# Side-chain mutations in a minibinder against 3-hydroxyacyl-CoA dehydrogenase

An arginine on a β-strand of the 3-hydroxyacyl-CoA dehydrogenase from Microbacteriaceae offers a binder varied chemistry: a charged tip, a long aliphatic stem and an accessible backbone. It belongs to a site built mostly of strands, against which a 90-residue minibinder lays its first and third helices. All structures and outcomes described here are computed, and none rests on a binding measurement.

Target sequence: MSLPLSAFDYRTLPLEAPALAKQEPVTTFFAPQPTARADLPDPEPVLARLTLLALEILEGSREIDQIARWLDDAVYRQLHKRVVLAARTRSLQGRSPRRVPFTLGRVVITEPRDGVVEGVVLVHARVRTRAVAIRLEGFDSRWRATAINVL

Starting binder sequence: DDDDYWKKLLAYVKPMLDYFDKFRKKADDDDDDDDDDDDDKKISKDKAKELKKKFEKLRKEFSKDNPEAAKMALRILKALIADAFKIDVQ

Each round makes one mutation in the incumbent, the best design so far. Residues numbered above 100 belong to the target, and all others mentioned belong to the binder.

## Round 1: K14V

K14V replaces a helix 1 lysine that lies near the like-charged Arg128 of the target. Predicted affinity falls sharply, and the variant cannot be placed reliably on the target. Any relief of repulsion is apparently outweighed, perhaps because β-branched valine suits the helix poorly.

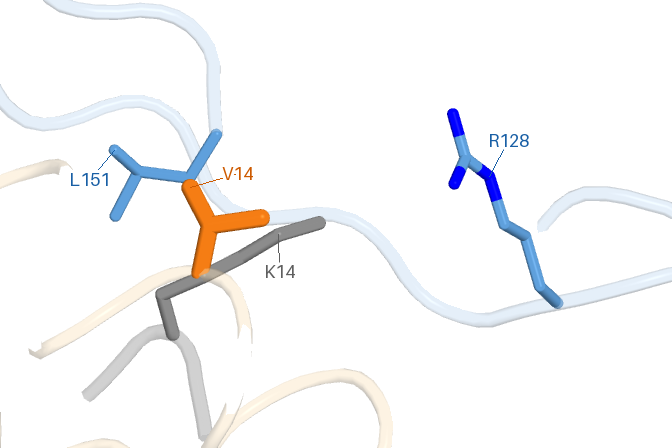
K14V beside Arg128 and Leu151, with the old side chain in gray, the new one in orange and target residues in blue. Throughout, dashed lines are the polar contacts of just the one model drawn; the discussion ignores those that don't recur across predictions.

## Round 2: L80M

Leu80, on helix 3, rests against the target's Leu122 and Thr129, and L80M makes it a more flexible methionine. Predicted binding is essentially unchanged, so leucine stays. Met80 keeps the Leu122 contact but loses Thr129, which suggests that the latter contact is dispensable here.

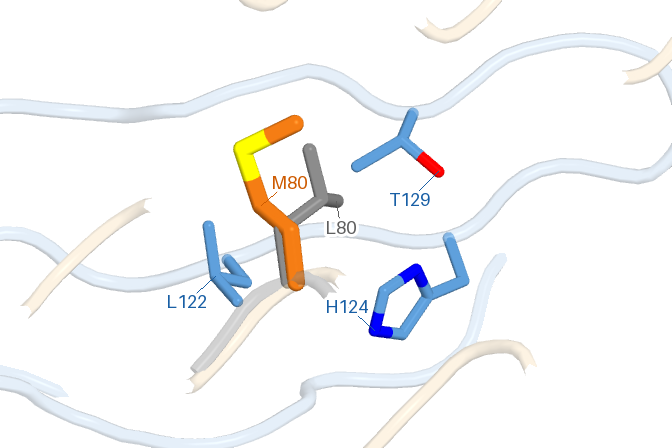
L80M with target residues Leu122, His124 and Thr129.

## Round 3: M72E

M72E puts a glutamate in helix 3 where methionine covers Val108 and Thr110. The mutation is predicted to weaken binding and is dropped. Glu72 finds no lasting partner, and the binder's Arg75 loses its hydrogen bond to the Ile109 backbone. A carboxylate is probably ill suited to this largely nonpolar patch.

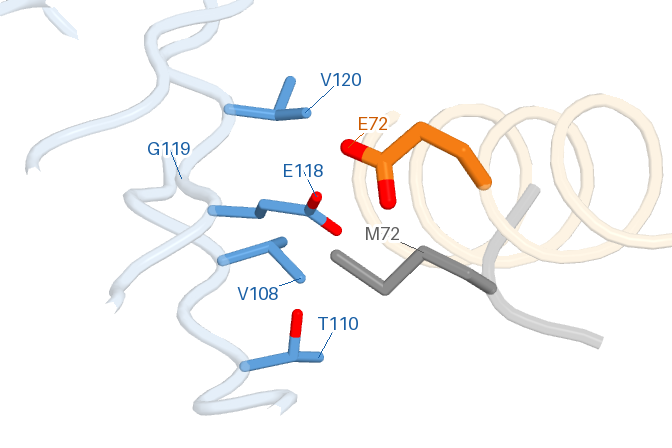
M72E facing target residues Val108, Thr110, Glu118 and Val120.

## Round 4: Y5E

Tyr5, early in helix 1, only grazes Thr110 and Glu118, and Y5E exchanges its ring for an acid. By the model, the variant is far less likely to bind, and no dependable complex emerges. Repulsion from Glu118 may contribute, or the tyrosine may support the binder in ways its light contacts do not reveal.

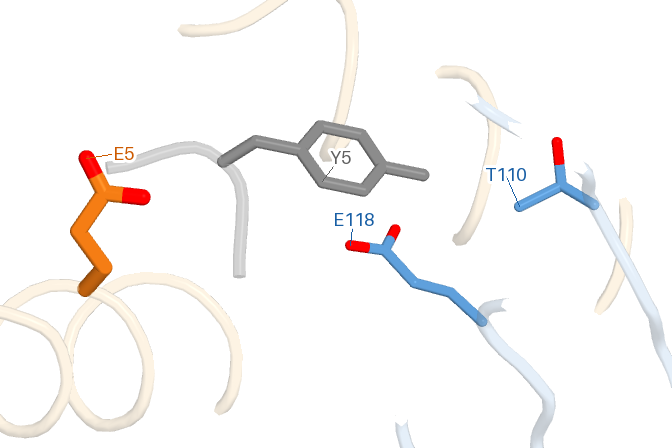
Y5E near target residues Thr110 and Glu118, with the variant laid onto the incumbent's pose.

## Round 5: D83L

D83L places a leucine on helix 3. The original aspartate lies against Gly105, Arg106 and His124, forms a salt bridge with Arg106, and hydrogen-bonds to both His124 and the Arg106 backbone. The mutation is predicted to impair binding severely, leaving the binder's position uncertain. Leucine is similar in shape but cannot make these polar interactions, which likely explains the loss.

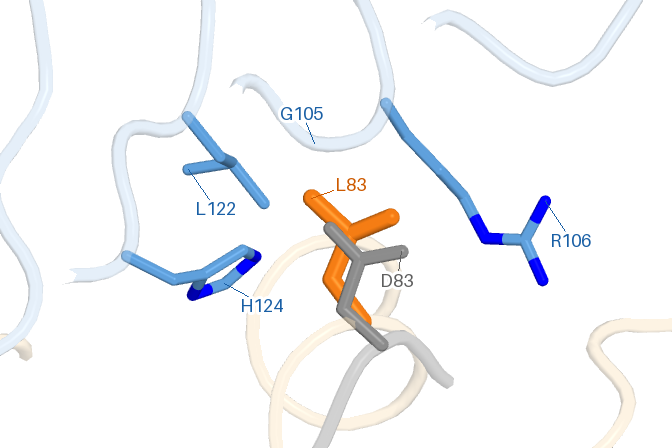
D83L superimposed on the incumbent's pose, among target residues Gly105, Arg106, Leu122 and His124.

## Round 6: Y5W

Y5W substitutes a larger aromatic for the tyrosine that brushes Thr110 and Glu118. Predicted affinity falls steeply, with no trustworthy binding mode. Since both glutamate and tryptophan fare badly, tyrosine's particular size or hydroxyl may matter, although its sparse contacts do not explain why.

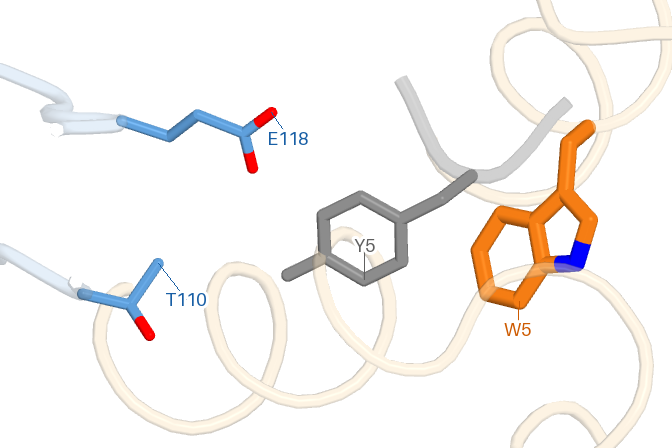
Y5W overlaid on the incumbent's pose, beside target residues Thr110 and Glu118.

## Round 7: D83A

D83A trims to a methyl group the aspartate side chain that bonds with Arg106 and His124. This is predicted to weaken binding greatly, and the model settles on no clear arrangement. Alanine is too small to crowd the site, so the missing carboxylate is the likelier cause for both mutations at this position.

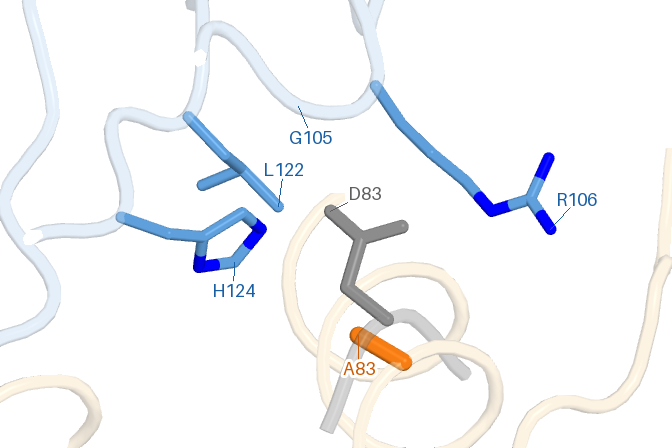
D83A with target residues Gly105, Arg106, Leu122 and His124.

## Round 8: L17Y

Leu17, midway along helix 1, leans on the target's Arg130, and L17Y introduces a phenol ring there. The variant is much less likely to bind, by the model, and its contacts cannot be assigned with confidence. The space between helix and strand may be too tight for tyrosine.

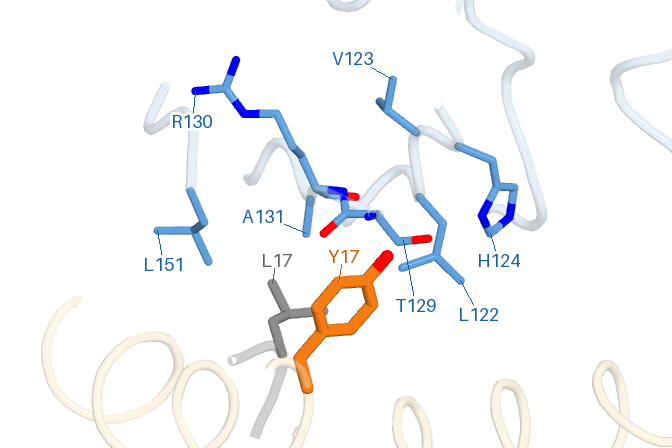
L17Y laid onto the incumbent's pose, with target residues including Leu122, Thr129, Arg130, Ala131 and Leu151.

## Round 9: L17K

L17K turns the same leucine, next to Arg130, into a lysine. Predicted affinity falls a long way, again without a credible complex. Lysine would bring a positive charge close to the arginine, and together with L17Y the result suggests a need for a nonpolar side chain of moderate size.

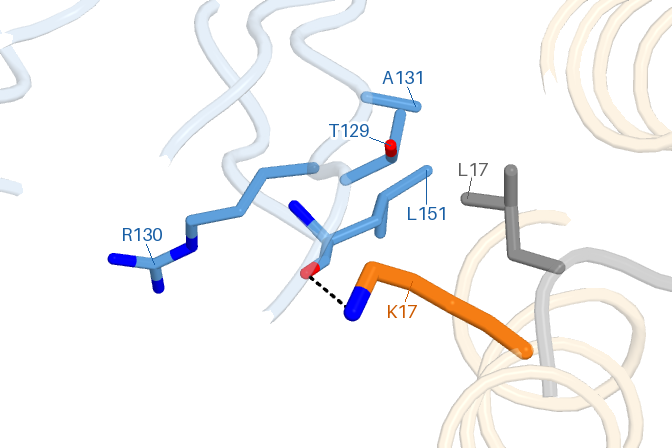
L17K near target residues Thr129, Arg130, Ala131 and Leu151.

## Round 10: A82W

Ala82, on helix 3, touches Arg106, and A82W enlarges it to tryptophan. The mutation is predicted to strengthen binding, and the variant becomes the incumbent. Trp82 also lies against Arg106, while elsewhere Met72 gains contact with Ile109 and Asp83 loses contact with Gly105. The broad indole plausibly covers more of the arginine and may add a cation–π interaction.

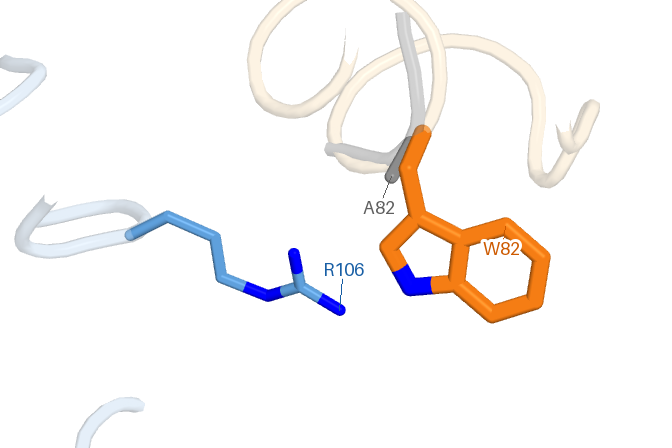
A82W beside the target's Arg106.

## Round 11: R24M

R24M replaces the helix 1 arginine that hydrogen-bonds to Thr129. It is predicted to impair binding heavily, and no reliable placement is found. Methionine retains much of the length but has neither the charge nor a side-chain donor, so the loss may reflect a missing polar anchor.

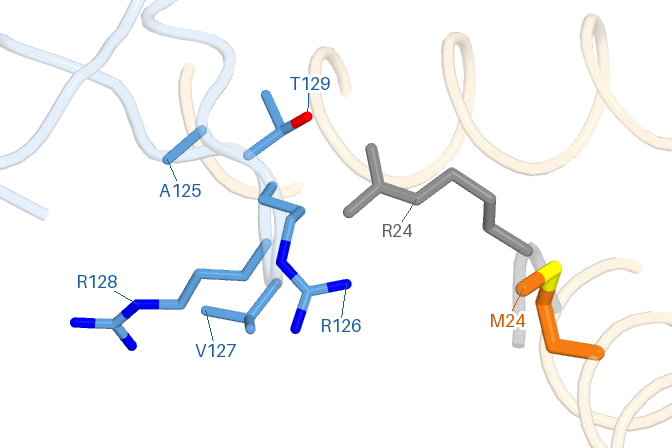
R24M superimposed on the incumbent's pose, alongside the target segment from Ala125 to Thr129.

## Round 12: D21T

Asp21, on helix 1, contacts Arg128 and hydrogen-bonds to the Thr129 backbone, and D21T makes it a neutral threonine. Predicted affinity holds about level, and the incumbent stands. Thr21 preserves both interactions, while Thr129 gains contact with Leu17 and loses it with Leu80. A hydroxyl seems able to stand in for the carboxylate here.

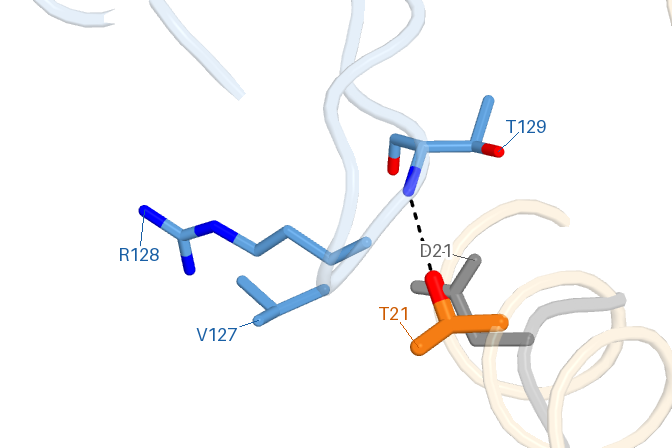
D21T with target residues Val127, Arg128 and Thr129.

## Round 13: I76V

I76V shortens by one carbon the helix 3 isoleucine that sits on Val108 and Val120. Predicted affinity rises, and the mutation joins A82W in the incumbent. Val76 touches the same valines, so the contacts alone do not explain the gain. The smaller side chain may let the helix settle more comfortably against the strands.

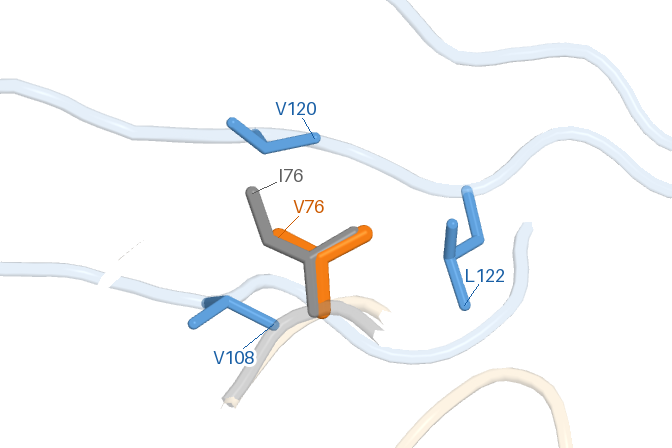
I76V facing target residues Val108, Val120 and Leu122.

## Round 14: M72F

In the incumbent, Met72 meets Val108, Ile109, Thr110 and Gly119, and M72F gives it an aromatic ring. The variant is about as likely to bind, by the model, and methionine is retained. Phe72 keeps those neighbours and also reaches Glu118 and Val120. Read alongside M72E, this suggests that nonpolar character matters more than wider coverage.

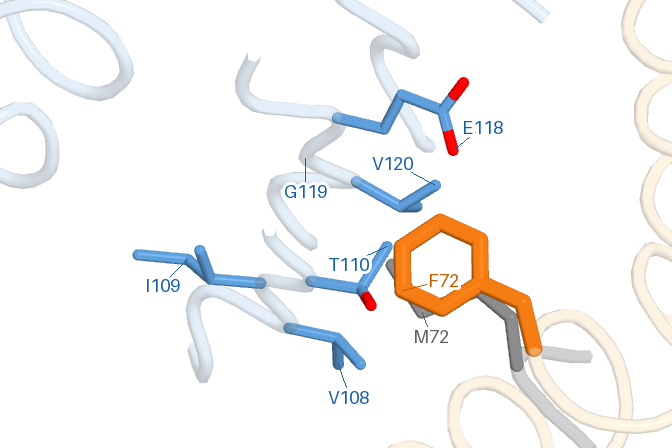
M72F against target residues Val108 to Thr110 and Glu118 to Val120.

## Round 15: K26R

K26R exchanges one basic residue for another at a helix 1 position with no persistent target contact. The mutation is predicted to weaken binding and is not kept. Arg26 likewise stays clear of the target, so the contacts offer no explanation.

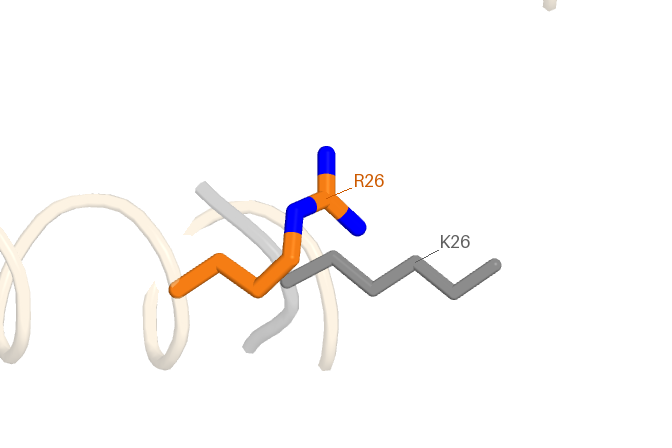
K26R, with no target residue near enough to be drawn.

## Round 16: V13S

Val13, on helix 1, rests on the target's terminal Leu151, and V13S makes it small and polar. Predicted affinity falls markedly. Ser13 still touches Leu151, but Trp6 loses its Glu118 contact and its hydrogen bond to Asn149, and Leu17 parts from Arg130. Valine's nonpolar bulk probably helps to seat this whole stretch of helix.

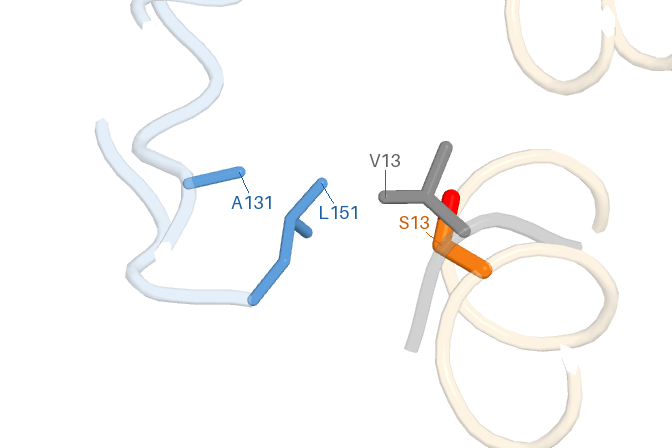
V13S near target residues Ala131 and Leu151.

## Round 17: L80V

L80V shortens the helix 3 leucine that spans Leu122 and Thr129. Predicted binding hardly moves, and the incumbent is unchanged. Like methionine before it, Val80 contacts only Leu122, implying that nonpolar side chains of several shapes can serve.

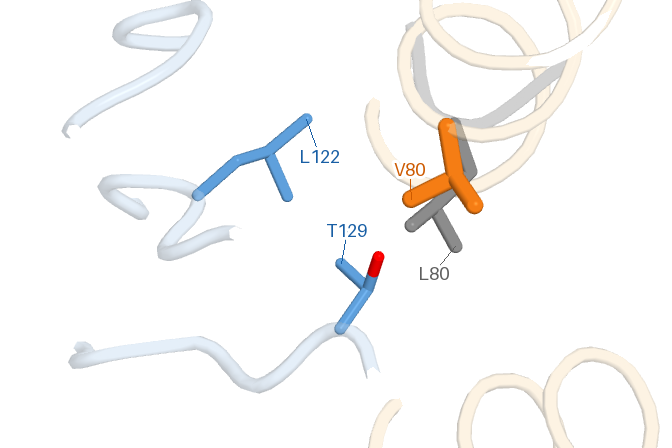
L80V with target residues Leu122 and Thr129.

## The resulting design

The best design overall carries A82W and I76V and is, by the model, far more likely to bind than the starting binder. Its interface is predicted with confidence.

Final binder sequence: DDDDYWKKLLAYVKPMLDYFDKFRKKADDDDDDDDDDDDDKKISKDKAKELKKKFEKLRKEFSKDNPEAAKMALRVLKALIWDAFKIDVQ

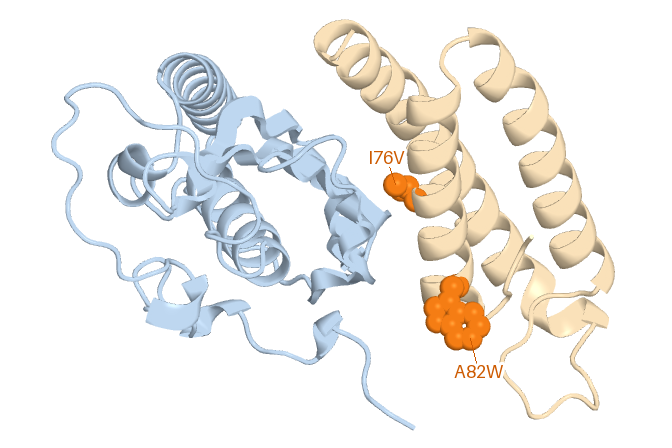
The whole final complex, with the target in pale blue, the binder in pale orange and the side chains from I76V and A82W as orange spheres.

## What the target asks of a binder

Along helix 3, the predictions favor nonpolar side chains over the target's Val108, Val120 and Leu122: methionine or phenylalanine at position 72, valine in preference to isoleucine at 76, and leucine, methionine or valine at 80. Beside Arg106 they favor tryptophan at 82 and aspartate at 83. In the final model Asp83 keeps its hydrogen bonds to His124 and the Arg106 backbone without the original salt bridge, so these bonds may be its main contribution.

Along helix 1, the predictions favor keeping Tyr5 near Glu118, the aliphatic Val13 and Leu17 against Leu151, and Arg24 bonded to Thr129, while position 21 accepts aspartate or threonine. Trp6 lies across Glu118, Ala133 to Arg135 and Ala147, and Asp2 pairs with Arg113, though neither is tested by mutation.

The changes to avoid, by the model, are an acid at 72, a charge or a bulky ring at 17, a small polar residue at 13, and nonpolar replacements at 24 or 83. Lys14 and Lys26 are also favored over the substitutes tried, so a residue with no evident attraction to the target is not necessarily free to change.